# Side-chain swaps in a minibinder against a MarR family regulator

A phenylalanine, the second of an adjacent pair on one helix, stood out in the binding site of the target, a MarR family transcriptional regulator from Negativicutes. The site ran from this aromatic pair along the helix to another hydrophobic patch, bordered by lysines. The binder was a three-helix miniprotein of 63 residues. All structures and binding outcomes described here were predicted by computer, not measured.

Target sequence: MVEQRKEMLESFFRLSRKSFEAMKQPKKFGTDKLLYSSEIHTLDMIGKHPGITVTELADRQGIFKSALPKVIHKLIQKDLVYRYQETGNKKNILLELTDKGRIAVQHHFEFHETFDNGIMKKINSLTPEEYLFLSDILQELEQYIDHMEQQE

Starting binder sequence: SDFLYRILVLLLARIAVRAREEGDPELAEEAKEKLYHLMSAYYGGDGITEQAAEDFVERVARQ

A model of the two together, with the target as the first chain:
């Protein structure tokens, strides 16, 4: 294996460990309920798409679509999401944030906006060529993941 | 979007598959263990077992 590829693998494992450490402790996001990463990210998606169906949410969310019903159930139990039905709509189950759910989403957004880190400085210092290269790689990885999810 | 999580779990599974194909069981187990821990942390442990991580690795292997 080329030495540069070994260093990239080690960096990837280091990133994975840091991601694990960041995710393992649930957070309140300005509410009285502790939320895991799956829960706050599901709230974000519902907030961006008020009235999203469970099927549409599953299509957007994740590798373990089978875990989504349990995540939604927990969000409803925590009074962060509610289900409703529009009159005459044959798609019968829609999701929307409660007032408490909107608080959580806003705090999650504010945390990321007020967080000072060097990543934005480094991104802003990329040449246009470097930026396009990185963007192309990220886009290809997202498309690959989306294809994997569709084959479930 | 939680695409960083999605990218990490897919790539860990791919590393495990490739390590098994190349006869490196220690790397394969390290990648699967990290996969399991990320999945468990993301969902708060609910329904995520080591077998769930193994099942995902096997599903990726059939791709």
């Amino acid at each position: 294996m080329v030495e540069q590829r070994k260093e990239m693998l080690e960096s990837f494992f280091r990133l994975s460990r840091k991601s694990f450490e960041a995710m393992k402790q649930p957070k309140k996001f300005g509410t009285d309920k502790l939320l895991y990463s799956s829960e706050i990210h599901t709230l974000d998606m519902i907030g961006k798409h008020p009235g999203i169906t469970v099927t549409e949410l599953a299509d957007r969310q994740g590798i373990f679509k089978s875990a989504l019903p349990k995540v939604i159930h927990k969000l409803i139990q925590k009074d962060l999401v509610y289900r409703y039905q529009e009159t005459g709509n044959k798609k019968n189950i829609l999701l929307e944030l409660t007032d408490k759910g909107r608080i959580a989403v806003q705090h999650h957004f504010e945390f990321h906006e007020t967080f000072d880190n060097g990543i934005m400085k480094k991104i802003n210092s990329l040449t246009p060529e470097e930026y396009l290269f990185l963007s192309d790689i990220l886009q290809e990885l997202e498309q690959y993941i989306d294809h994997m999810e569709q084959q479930e | 979007s939680d695409f960083l999580y999605r990218i990490l779990v897919l790539l860990l599974a791919r590393i495990a598959v490739r390590a098994r194909e190349e006869g490196d069981p220690e790397l394969a187990e390290e990648a699967k263990e990290k996969l399991y821990h990320l999945m468990s942390a993301y969902y708060g442990g609910d329904g995520i077992t080591e077998q769930a991580a193994e099942d995902f690795v096997e599903r990726v292997a059939r791709q």

In the starting model, binder helix 1 lay against the target's F12 and F13, while helix 2 ran from F13 past F20 and M23 to S38. The binder's following loop and helix 3 met the region around target F64. Each design was made from the current lead, the best sequence up to that point, and compared with it.

1. The swap L12N, in binder helix 1, was predicted to weaken binding. Leucine had rested against the rings of target F12 and F13, and with the polar asparagine in its place the binder could not be positioned reliably. In this sequence background, the interface probably depended on that hydrophobic contact. The starting sequence remained the current lead.

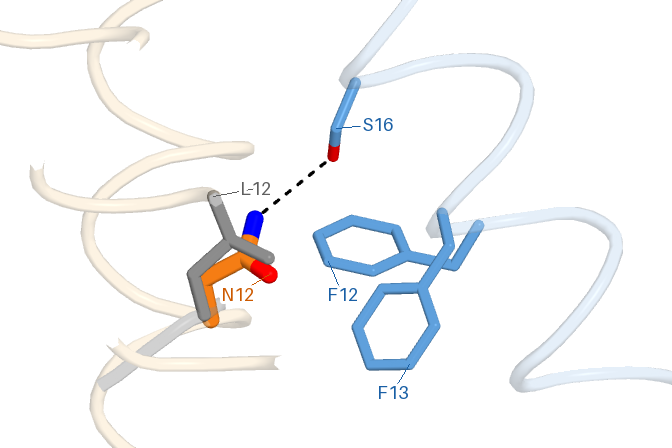
The L12N swap, with the old side chain in gray, the new one in orange, and target F12, F13 and S16 in blue. Here and below, any dashes link polar atoms that lie close in one sampled model; the discussion ignores those that don't recur across predictions.

2. Predicted affinity decreased with A31M, in helix 2. The small alanine had only grazed target F13, and the methionine variant gave no dependable model of the complex. A long side chain may have been too much for the space beside the ring, although no contacts were available to confirm this. Alanine was retained.

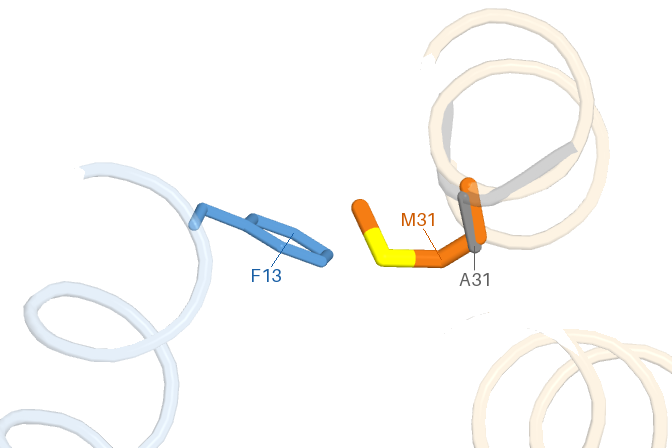
A31M beside target F13, with the variant laid onto the earlier design's pose.

3. The design carrying E30D, in helix 2, was predicted to bind about as well as the current lead. Aspartate kept the negative charge but, being one methylene shorter, scarcely reached target F13, against which glutamate had lain. Binder V9 also lost its contact with target I63. Neither contact appeared to contribute much, and the swap was not kept.

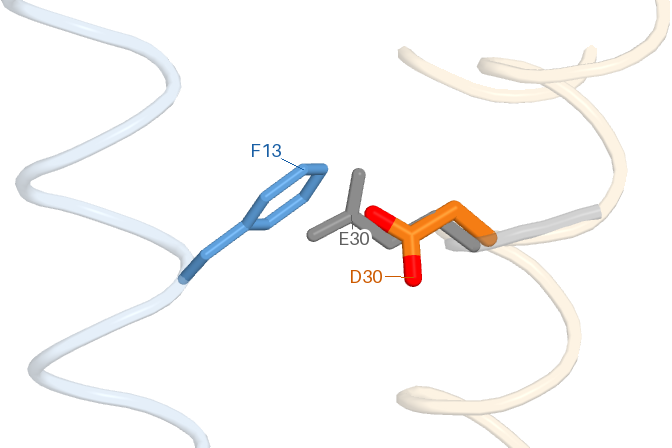
E30D shown with target F13.

4. Together, L8I in helix 1 and Y42N in helix 2 were expected to reduce affinity. L8 had touched target F12 and L15, while Y42 had lain against target M23, S37 and S38 and made backbone hydrogen bonds with S38. The variant's placement was uncertain. Removal of the large ring was a plausible cause, as was the introduction of a β-branched residue into a helix, but the effects could not be separated. Both swaps were dropped.

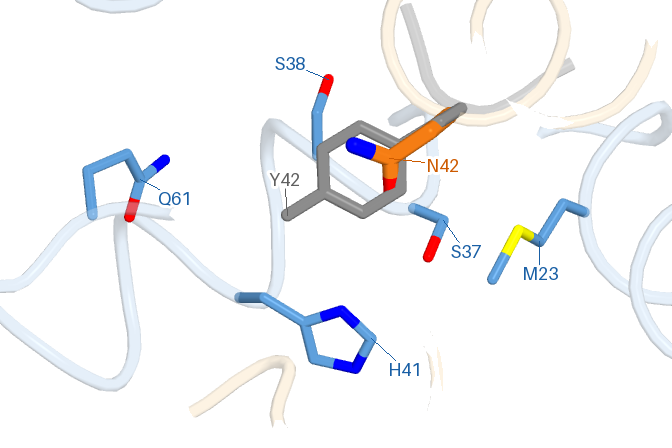
Y42N among target M23, S37, S38, H41 and Q61.

5. With A41L, in helix 2, the binder was predicted to bind worse. The alanine methyl group had nestled among target F20, M23 and K24, and no trustworthy arrangement emerged with leucine. The helices probably approached too closely here to admit a larger side chain, even a hydrophobic one. The current lead was unchanged.

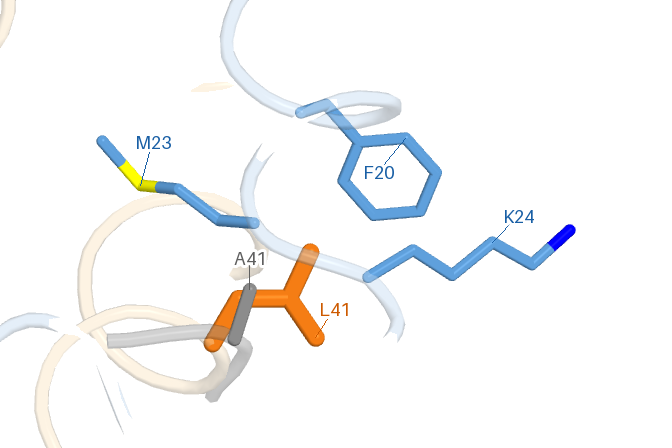
A41L with target F20, M23 and K24.

6. G44P, in the loop after helix 2, lowered predicted affinity. Glycine had made only glancing contact with target Y36, and the proline variant could not be placed with confidence. Because glycine permits backbone angles that proline forbids, the swap may have disturbed the loop that presented the neighbouring binder residue Y43. It was set aside.

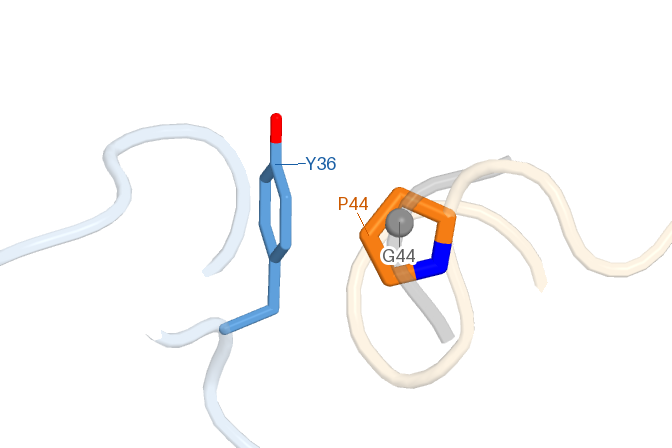
G44P next to target Y36.

7. Predicted affinity was essentially unchanged by F56Y, in helix 3. Phenylalanine had contacted target I63 and F64, whereas tyrosine kept only I63. Elsewhere, binder E22 gained a salt bridge with target R5. The loss and gain may have offset one another, or both may have been minor. Phenylalanine stayed in the current lead.

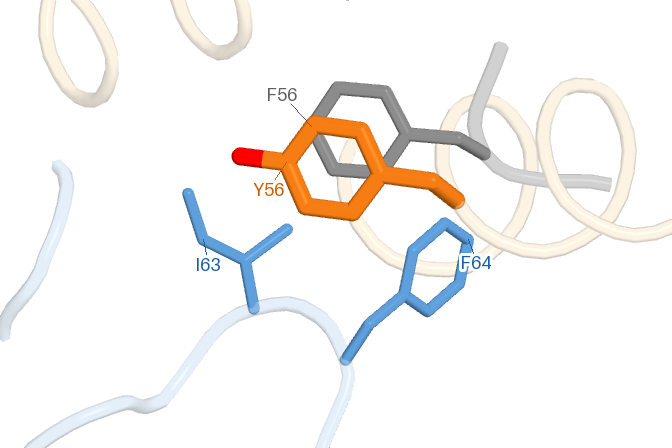
F56Y alongside target I63 and F64.

8. A design combining D2E and L12N, both in helix 1, was predicted to bind more weakly. D2 had lain against target H41, and L12 against target F12 and F13, but the new side chains could not be assigned reliable contacts. L12N alone had been unfavorable in the same background, so the result revealed little about D2E. The pair was not carried forward.

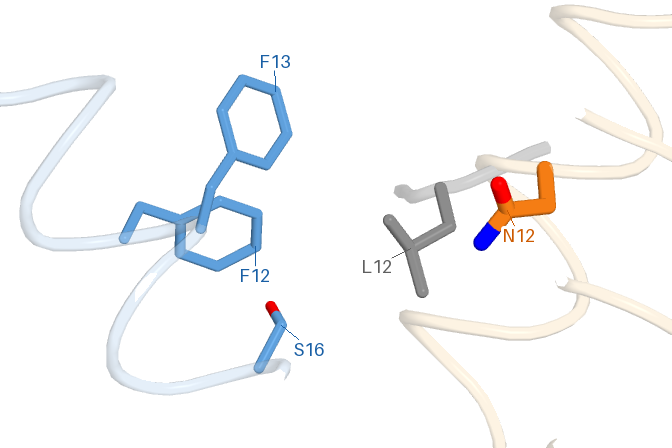
L12N with target F12, F13 and S16.

9. The K34I design, altered in helix 2, was predicted to bind far more tightly. Lysine had contacted only target F13, whereas isoleucine fitted against F13, S16 and R17. Binder A31 also settled against F13. The likely explanation was that a compact hydrophobic group filled this surface better and removed a positive charge from the vicinity of target R17. The gain came even though binder R18 now lay near the like-charged target R5. This design became the current lead.

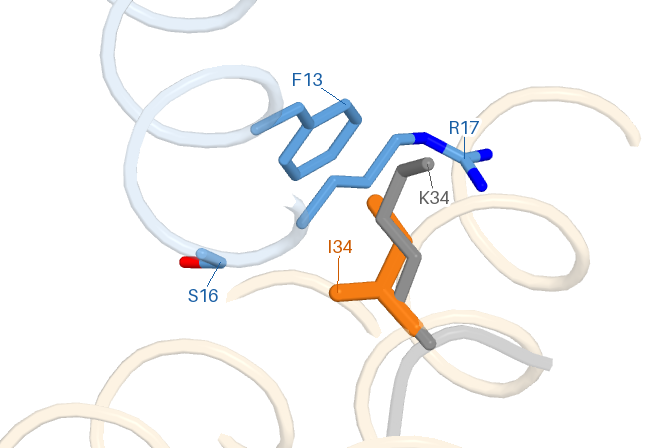
K34I with target F13, S16 and R17.

10. Predicted affinity fell sharply when L12Y, in helix 1, was paired with H37E, in helix 2. L12 had met target F12 and F13, and H37 had leaned on target F20. No convincing complex was obtained for the variant. Tyrosine may have crowded the aromatic pair, or glutamate may have been a poor partner for the F20 ring, but neither swap was tested alone. Both were discarded.

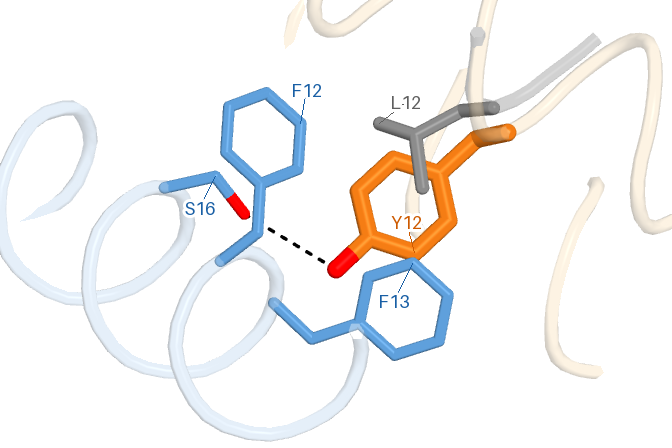
L12Y beside target F12, F13 and S16.

11. L11R, in helix 1, was expected to reduce affinity greatly. Leucine had covered part of target F12, and with arginine the binding arrangement became uncertain. Burying a charged group against a nonpolar surface is costly, which suggested that this position needed a hydrophobic side chain. The current lead kept its leucine.

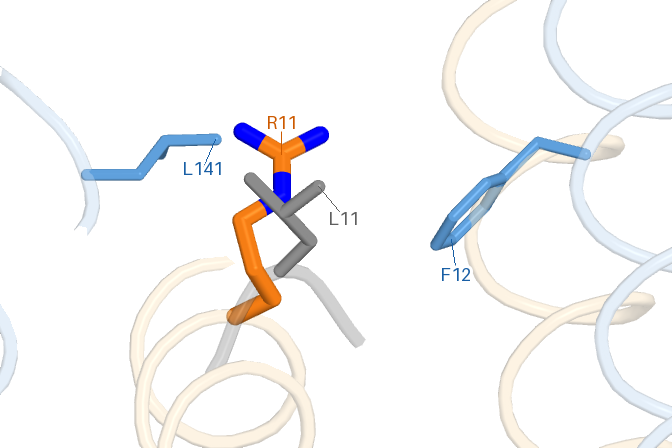
L11R near target F12 and L141, with the variant superimposed on the earlier design's pose.

12. The loop swap D46A left predicted affinity about the same. Aspartate had touched target K70 and formed a salt bridge with target K74, while alanine preserved only the K70 contact. The salt bridge therefore seemed to offer little net benefit, as is common for ion pairs that compete with water. The swap was not adopted.

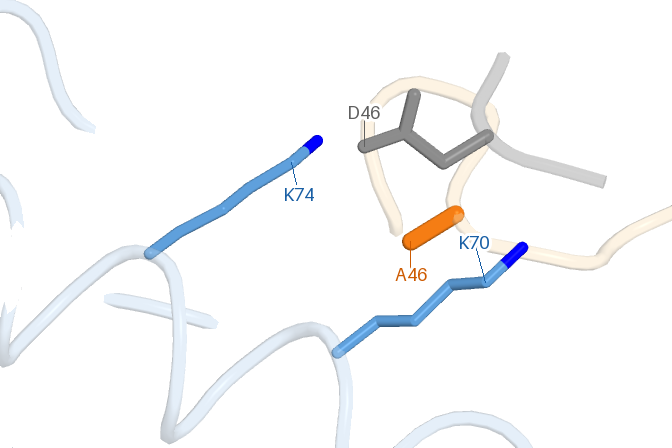
D46A with target K70 and K74.

13. With R6M and L12N together in helix 1, the binder was predicted to bind better. R6 had rested on target I63, whereas M6 only brushed target F64. N12 kept leucine's contact with target F12, gave up F13 and formed a hydrogen bond to target S16. Elsewhere, binder L11 gained contact with target L141, binder L38 lost target S19 and M23, and binder D46 lost target K70. L12N had been unfavorable in designs 1 and 8, but I34 was now present and may have covered F13 well enough to free position 12 for a polar role. R6M could also have been responsible, since neither swap was isolated in this background. Both joined K34I in the current lead.

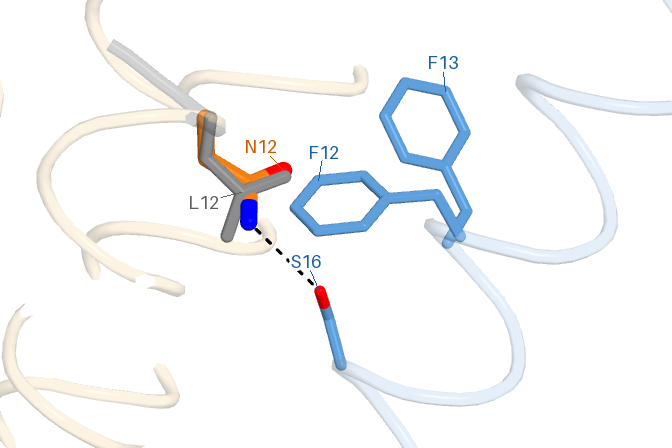
L12N shown against target F12, F13 and S16.

14. Predicted affinity increased with the loop swap D46L. In the current lead, aspartate had contacted target K74 and formed a salt bridge with it. Leucine instead lay against both K70 and K74. Lysine carries its charge at the end of a long hydrocarbon chain, and leucine probably exploited those chains. This reading also fitted design 12, where removing the charge without adding bulk had made little difference. D46L was carried forward.

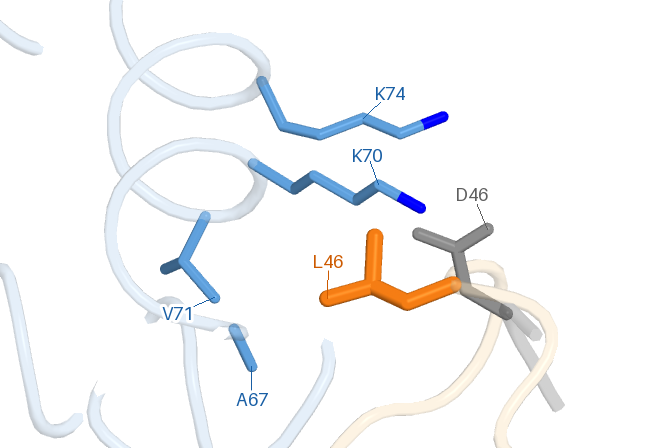
D46L among target A67, K70, V71 and K74.

15. The combination of D2E, in helix 1, and G44P, in the loop, was predicted to bind worse. The longer glutamate contacted target Q61 in place of H41. Proline pressed more closely on target Y36 than glycine had and made a backbone hydrogen bond to target K74, while binder A41 lost contact with target K24. The new contacts evidently did not compensate for the costs. Loop strain would agree with design 6, although D2E may have contributed. Neither swap was kept.

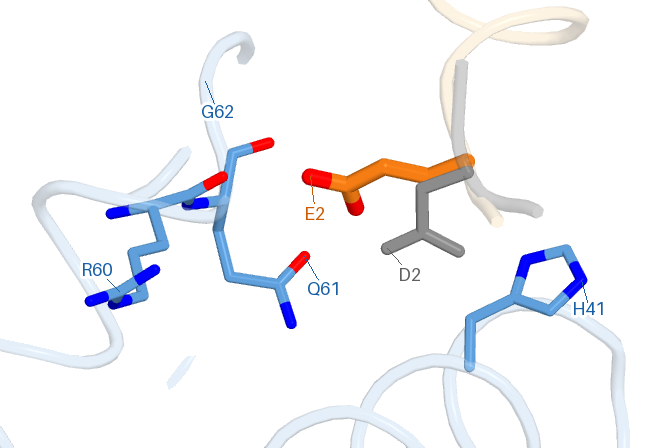
D2E with target H41, R60, Q61 and G62.

16. I15L, in helix 1, was expected to have little effect on affinity. Isoleucine had reached target L9, F12 and F13, whereas leucine contacted only F13. The contacts did not explain why this narrower coverage carried no clear cost. Isoleucine was retained.

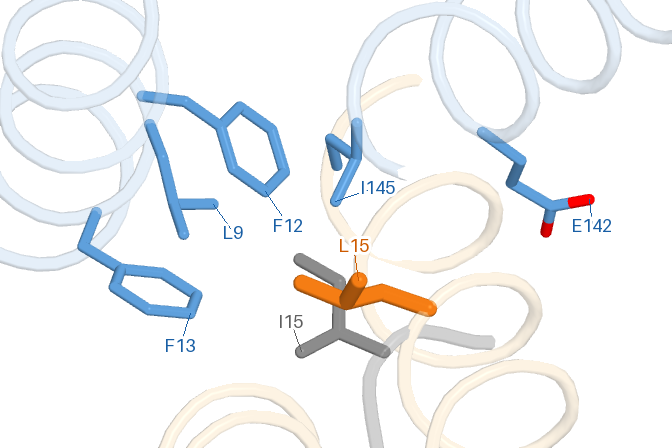
I15L with target L9, F12, F13, E142 and I145.

The best design overall was design 14, which carried R6M, L12N, K34I and D46L. It was predicted to bind far more tightly than the starting sequence, and its interface was modelled with confidence.

Final binder sequence: SDFLYMILVLLNARIAVRAREEGDPELAEEAKEILYHLMSAYYGGLGITEQAAEDFVERVARQ

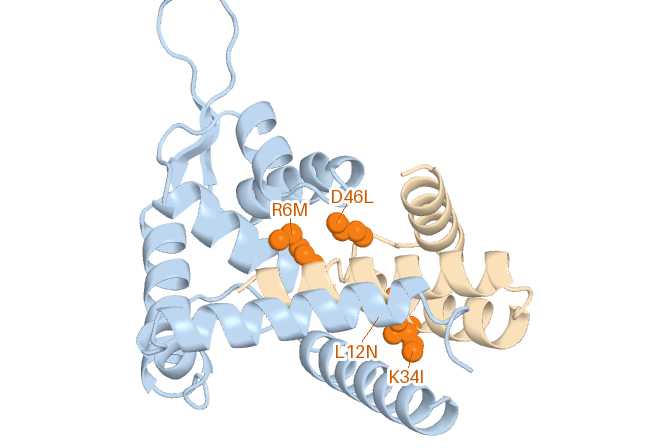
The whole final complex, with the target in pale blue, the binder in pale orange, and the side chains that differ from the start as orange spheres.

Taken together, the predictions favored hydrophobic coverage of the target's F12 and F13, supplied by binder L8, L11, I15, L27, A31 and I34. Isoleucine at position 34, between target F13 and R17, gave the largest predicted gain. At binder position 12, an asparagine hydrogen-bonded to target S16 was favored only in the company of I34 and M6. In the starting background, leucine was preferred.

Farther along the site, the favored binder set H37, L38 and a small A41 against target F20, and Y42 against target M23 and S38. Binder M39, Y43 and F56 surrounded target F64. Several of these positions were never varied alone, so their importance was inferred from modelled contacts. Beside target K70 and K74, the predictions preferred leucine at binder position 46 to a salt-bridging aspartate.

The predictions argued against bulky replacements for binder A31 and A41, arginine at position 11 and proline at position 44. The pairs L8I with Y42N and L12Y with H37E were also disfavored, whereas conservative swaps at positions 15, 30 and 56 were tolerated without a predicted gain.